Side-chain swaps in a nanobody against a nuclear transport factor 2 family protein

The target, from Oscillospiraceae: MHDILLAREKQFFVRVYTSDRSWLETVLHRDFLECGSSGRLFGREDTIQSLLALTGDRDITIYNYRCSALGPGCWLVNYMTGMGEDWYYRTSIWVGQAAPQLRFHQASRLVKRGMPTTY

The starting nanobody: EVQLAESGGGLVEPGGSLRLSCAASGRDFTSYIMGWGRQAPGKQRELVATINSGGSATYVDSVKGRFTISRDNAKNTVYLQMNSLKPEDTAVYYCNAQLEEGFILGIVSWGQGTQVTVSS

Backbone model:
């Protein structure tokens, strides 16, 4: 599960996946919610429409990826993304045993600029 | 709160060129992904091009190879060089600022728009 969910997190930054509405409907839980780095909340349909509107891939690298089982069919994912001075700590919750769906994602912009040295 | 003001629109013949400018005011220009959208008569506004703070750009297929987005972080300005213009490029062009929200990019500001008309 660790590597499967890592691949899923990466796919959200790649237009070949995010331009495919069928893929988005498969991976996003019906009750999906994202809390953005601005503090705004985005539901499933808002997220789909925003991803479909993207103009290309994003040059994002995942750092310090962690995946923890919280129970049967429930996974907590944590990682950081960033470039240069702007860094984000991310949390995802995935649910489902055979075909996990993304239930929740949050990105928080880190206050300290530059690549963090610790979690 | 970034405020955006576009300029450089006008009337041009097919095959011609225009350069749009967008002046940004407010804090942290380099924290924004800047971009251009357009709205043709009777159509919904669509994103056309984006550029991150490091200068990496993306384009929709209909403008690839013809349009170039660029930014000058020292001047808080973003540009759209439009070459080989076609009548179907006729639209109001809007500058935008976006933040990385999570998996999505959230548009936090649009400019007022500048008209581009491509006709013979």
């Amino acid at each position: 599960m660790h590597d499967i969910l890592l691949a899923r997190e990466k796919q959200f930054f790649v237009r070949v996946y995010t331009s495919d509405r069928s893929w988005l409907e498969t991976v996003l839980h019906r009750d999906f919610l994202e809390c953005g780095s601005s503090g705004r909340l985005f539901g499933r349909e808002d997220t789909i429409q925003s991803l479909l509107a993207l103009t290309g891939d994003r040059d994002i690298t995942i750092y310090n990826y962690r995946c923890s089982a919280l129970g049967p069919g429930c996974w907590l994912v944590n990682y950081m993304t960033g470039m240069g001075e702007d860094w984000y700590y991310r949390t995802s919750i995935w649910v489902g045993q055979a075909a996990p769906q993304l239930r929740f994602h949050q990105a928080s912009r880190l206050v300290k600029r530059g690549m963090p040295t610790t979690y | 709160e970034v405020q955006l003001a576009e300029s450089g629109g006008g009337l041009v013949e097919p095959g011609g060129s225009l350069r749009l400018s967008c002046a940004a005011s407010g804090r942290d220009f380099t924290s924004y992904i800047m971009g251009w959208g357009r709205q043709a008569p009777g159509k919904q506004r669509e994103l056309v091009a984006t550029i991150n703070s490091g200068g990496s750009a993306t384009y929709v297929d209909s403008v690839k190879g013809r349009f170039t987005i660029s930014r000058d972080n020292a001047k808080n300005t973003v540009y759209l060089q439009m070459n080989s213009l076609k009548p179907e490029d006729t639209a109001v062009y809007y500058c935008n600022a976006q933040l990385e929200e999570g998996f999505i990019l959230g548009i936090v500001s649009w400019g007022q728009g500048t008209q581009v008309t491509v006709s013979s």

The site includes target strands bearing E34, F42, Y88, R90 and H105, helices bearing F12 and T47, and loops around S37 and T55. Binder CDR3 residues 100 to 105 make most of the starting contacts. Numbering runs sequentially along each chain, not by an antibody scheme.

All structures and binding outcomes here are computed, and none is measured. Each step is made from, and compared with, the best design so far, called the baseline.

1. What happens with T50Q in CDR2 and E101V in CDR3? The pair is predicted to bind far worse, and the model cannot place it reliably. Binder T50 only grazes target T55, whereas binder E101 hydrogen-bonds to target S37 and S38 and forms a salt bridge with R40. Valine has no polar side chain, making it the likelier cause.

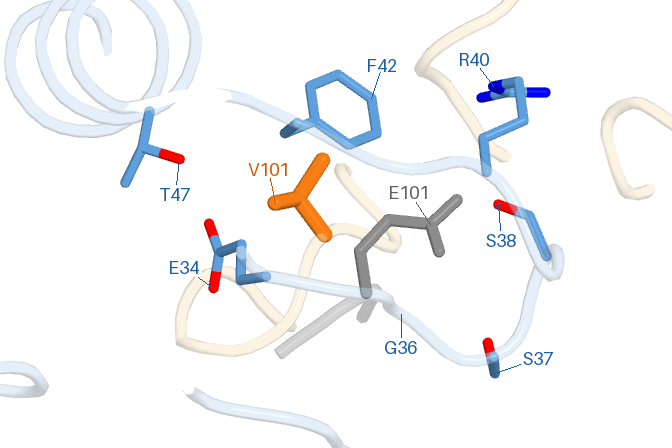
E101V near target S37, S38, R40 and F42, with the old side chain gray, the new one orange and target residues blue. Each close-up shows one of several predicted models, with close polar atoms joined by dashes; the text goes by what most predictions agree on, which may be fewer bonds.

2. How does I104F in CDR3 fare? It is predicted to be harmless but no better, so the baseline stays. Like isoleucine, the ring rests on target F42, T47, S50 and L51, and it also reaches L54. Elsewhere, binder S53 gains a hydrogen bond to target D86, while binder T58 loses target T55 and G56. Gains and losses may cancel.

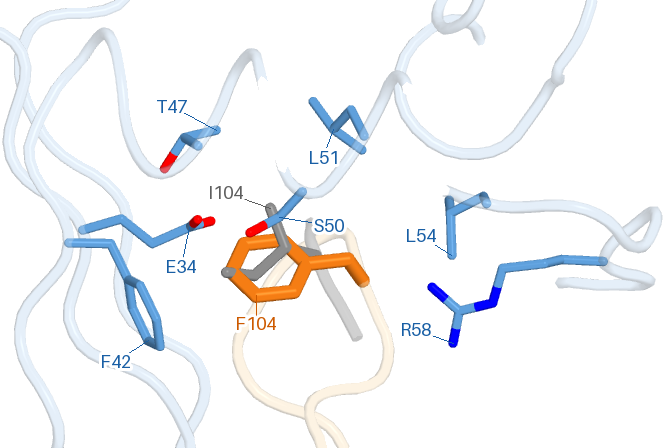
I104F among target F42, T47, S50, L51 and L54.

3. What do G102S and F103M do together in CDR3? They rank far lower, with no dependable pose. In the baseline, the backbone of binder G102 hydrogen-bonds to target R90, and binder F103 nestles against target F12, F13, L102 and H105. Serine may crowd the loop, or flexible methionine may fit less well than the ring.

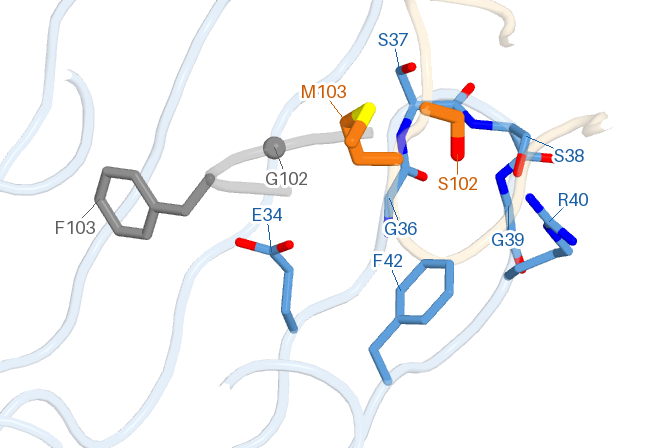
G102S and F103M, laid onto the baseline pose, near target E34, S37, R40 and F42.

4. What about Y59H in CDR2 with G102P? This variant underperforms badly in silico and finds no settled placement. Binder Y59 merely brushes target T55, so suspicion falls on proline, which restricts the backbone where glycine bonds to target R90.

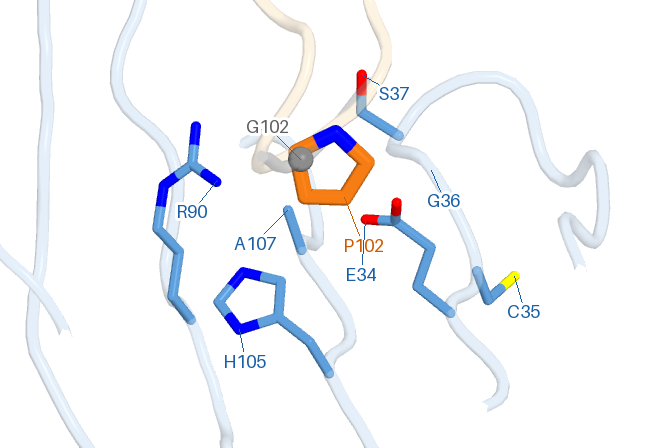
G102P near target E34, S37, R90 and H105.

5. How does the binder respond to S31K in CDR1 with F103E? It is predicted to bind far more weakly, and its pose is uncertain. Binder S31 had a hydrogen bond to target R109. Glutamate at 103 brings charge to a largely hydrophobic patch near target E34, a plausible problem, though lysine could also contribute.

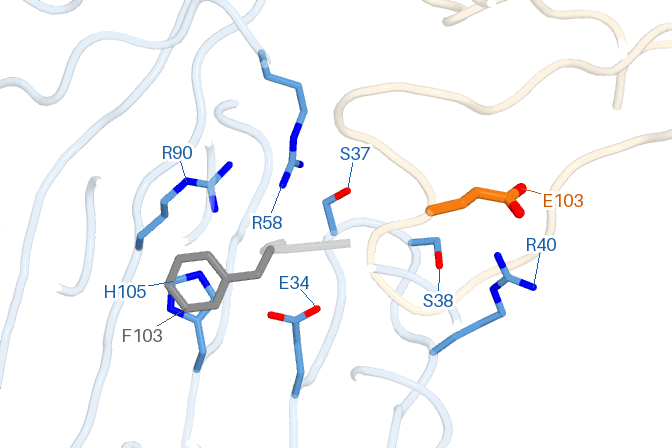
F103E, laid onto the baseline pose, near target E34, R58, R90 and H105.

6. What comes of T58I in CDR2 with E101S? The pair ranks lower, again without a trustworthy pose. Isoleucine lacks the hydroxyl with which binder T58 can bond to target T55. Serine at 101 is polar, but short and uncharged, so it cannot replace the salt bridge to target R40. Either loss could matter.

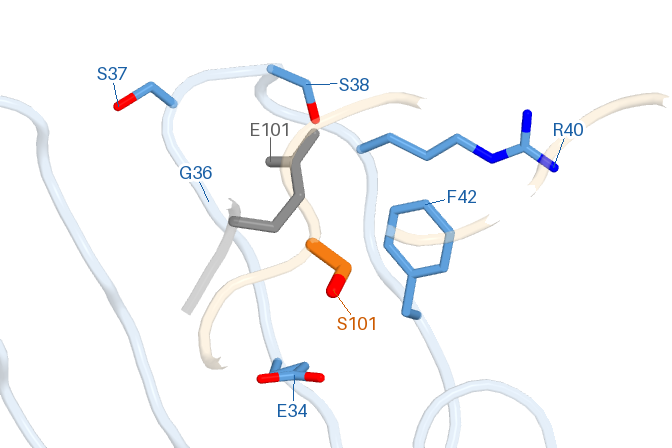
E101S near target S37, S38, R40 and F42.

7. Where do Y59R and F103Q leave the design? They are predicted to be very harmful, and no clear binding arrangement emerges. Binder Y59 makes little contact, so the likelier trouble is polar glutamine replacing the ring that lay against target F12 and F13.

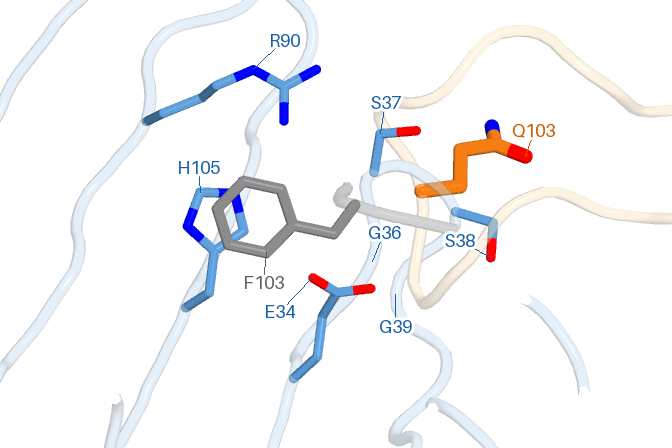
F103Q, laid onto the baseline pose, near target E34, S37, R90 and H105.

8. What if G102P is paired with F103L? The variant ranks far lower and cannot be placed with confidence. Leucine keeps position 103 hydrophobic, while proline again stiffens the backbone that meets target R90. Proline also featured in step 4, so this result says little about leucine.

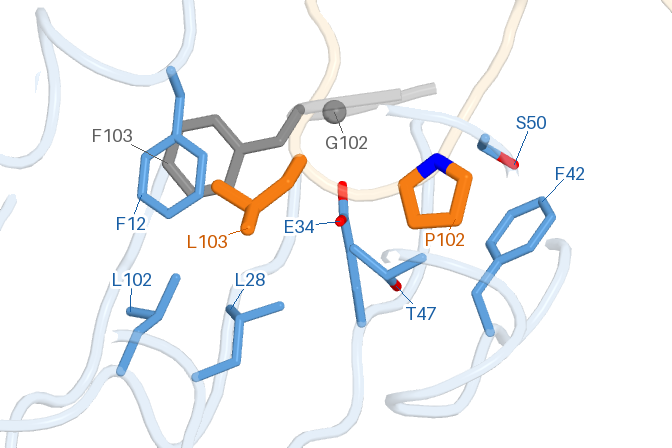
G102P and F103L near target F12, E34, F42 and L102.

9. What is the effect of S31R with E100G in CDR3? Predicted binding is far worse, with the pose left unresolved. Arginine replaces the serine that bonds to target R109. Glycine removes binder E100's salt bridge to target R90 and its packing on Y88, and may loosen the loop.

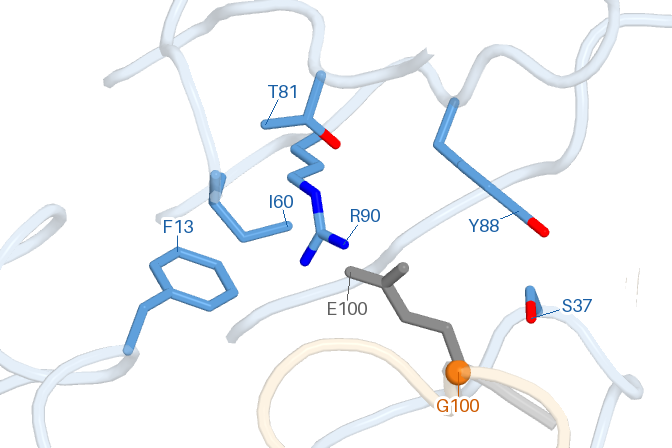
E100G near target S37, Y88 and R90.

10. What does S31R do alone? It is predicted to be helpful, and this design becomes the baseline. Binder R31 trades serine's hydrogen bond for packing against target R109. Arginines can stack despite their like charges, which may explain the gain. The result also points to E100G as the problem in step 9.

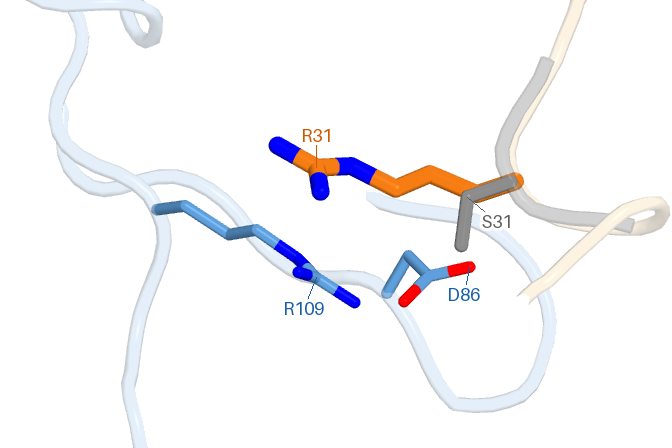
S31R near target D86 and R109.

11. How do N52S in CDR2 and E101L perform? They rank far below the new baseline, with no reliable pose. Binder N52 had packed on target M83. Leucine, like valine in step 1, cannot make E101's side-chain hydrogen bonds at target S37 and S38, which probably matters more.

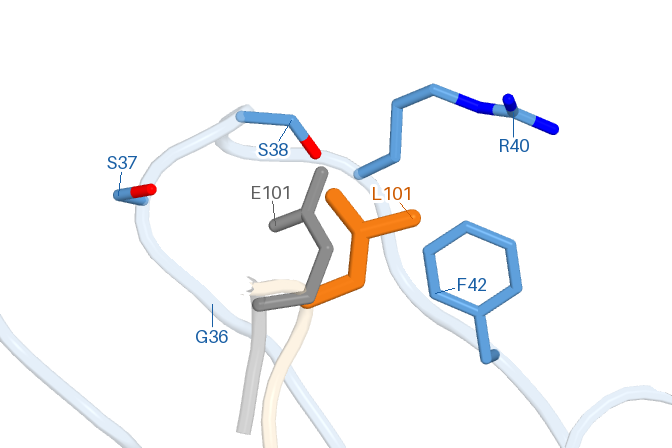
E101L near target S37, S38, R40 and F42.

12. What follows from N52Y with L105F in CDR3? The pair is predicted to bind more weakly. Binder residue 52 moves its packing from target M83 to R58, while phenylalanine at 105 touches target L54 and R58 just as leucine does. The contacts do not clearly explain the drop.

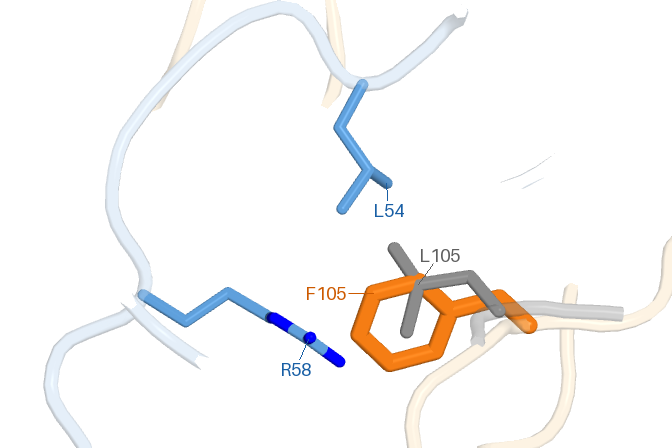
L105F beside target L54 and R58.

13. What about D28T and R31S, both in CDR1? This variant underperforms in silico. Binder T28 only skims target R113, where aspartate had no lasting contact. Serine at 31 hydrogen-bonds to target D86 and R109 but gives up arginine's packing, and binder N52 loses target M83. This fits the preference for arginine in step 10, though D28T may contribute.

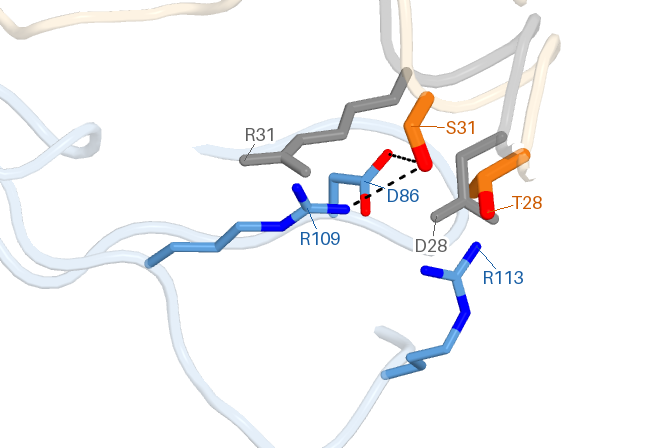
D28T and R31S near target D86, R109 and R113.

14. How does N52L combine with E100Q? The combination is predicted to be harmful. Binder L52 loses target M83. Binder Q100 keeps the backbone bond to target S37 and the packing on Y88, but not the salt bridge to R90. Together with step 9, this suggests that the charge matters, although neither swap is tested alone.

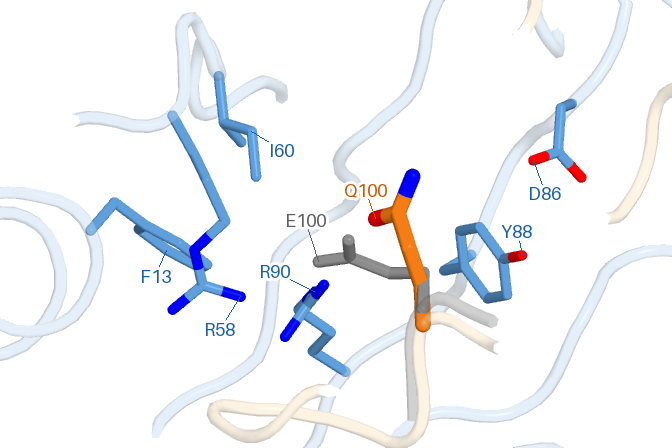
E100Q near target R58, Y88 and R90.

15. What happens with D28G and the CDR3 swap L99V? The pair outperforms the baseline in silico, and both swaps are carried forward. Neither position holds a steady contact with the target before or after, but binder G102 gains a backbone hydrogen bond to target R58. The effect may be indirect, through loop shape.

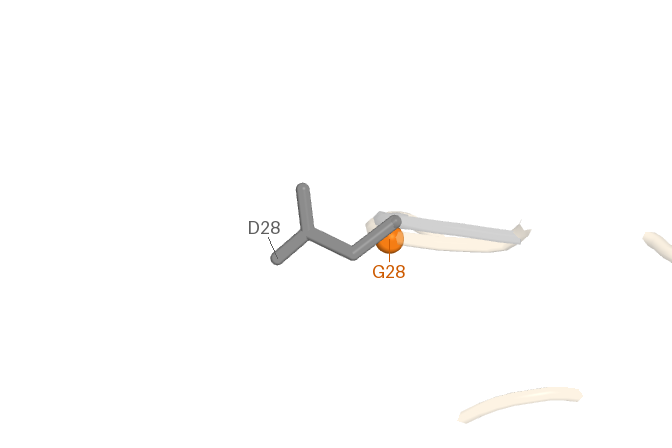
D28G, with no target residue close enough to be drawn.

16. What do S56K in CDR2 and F103L bring? The design is predicted to bind more tightly and becomes the baseline. Binder K56 packs on target D59, which serine only grazed, and binder N52 gains a hydrogen bond to the same aspartate. Binder L103 keeps target F12, H105 and the backbone bonds to E34 and R58, exchanging packing on F13 and L102 for F32 and E34. Neither swap can take sole credit, but leucine is evidently tolerated, which implicates proline in step 8.

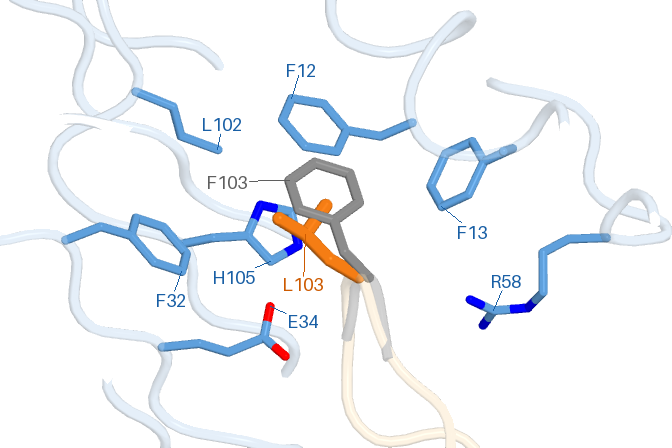
F103L among target F12, F13, F32, E34, L102 and H105.

17. How does G102M fare? It is predicted to bind far worse, and the model finds no convincing pose. Binder G102 bonds to target R58 and R90 through its backbone. This lone swap, in line with the serine and proline variants, suggests that the position has little room for a side chain or needs glycine's backbone freedom.

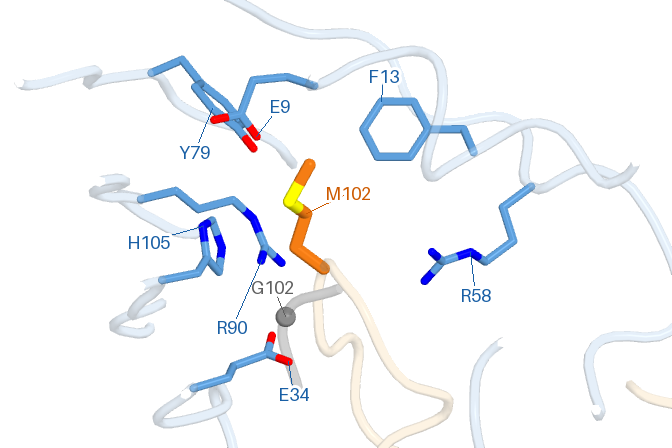
G102M near target E34, R58, R90 and H105.

The best design overall comes from step 16 and carries D28G, S31R, S56K, L99V and F103L. It ranks far higher than the start, and its interface is predicted with confidence.

Its sequence: EVQLAESGGGLVEPGGSLRLSCAASGRGFTRYIMGWGRQAPGKQRELVATINSGGKATYVDSVKGRFTISRDNAKNTVYLQMNSLKPEDTAVYYCNAQVEEGLILGIVSWGQGTQVTVSS

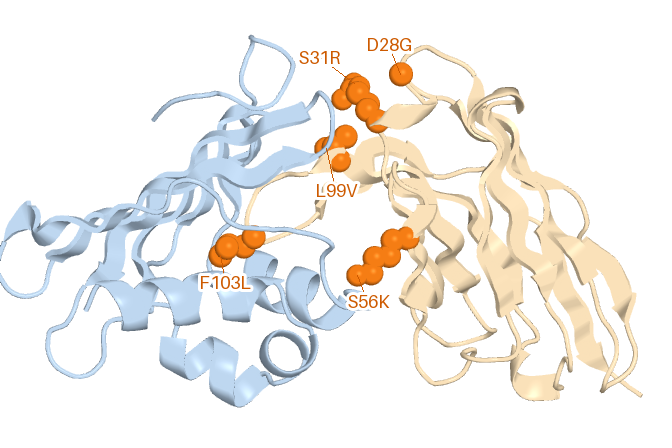
The whole final complex, with the target pale blue, the binder pale orange and the side chains that differ from the start as orange spheres.

For this target, the predictions favor a CDR3 that runs from acidic residues through glycine to hydrophobic ones. Binder E100 pairs with target R58 and R90, and binder E101 with target S37, S38 and R40. Every variant that replaces either glutamate ranks lower, though each also carries a second swap. Glycine at binder 102 is the most directly supported requirement. Position 103 suits leucine or phenylalanine against target F12 and H105, position 104 takes isoleucine or phenylalanine against target F42 and L51, and binder L105 covers target L54.

Around this core, the predictions favor binder R31 beside target R109, and the best design has binder N52 and K56 at target D59 and binder T50 and T58 at target T55. They argue against removing the acids at binder 100 and 101, replacing glycine at 102, or putting a polar side chain at 103.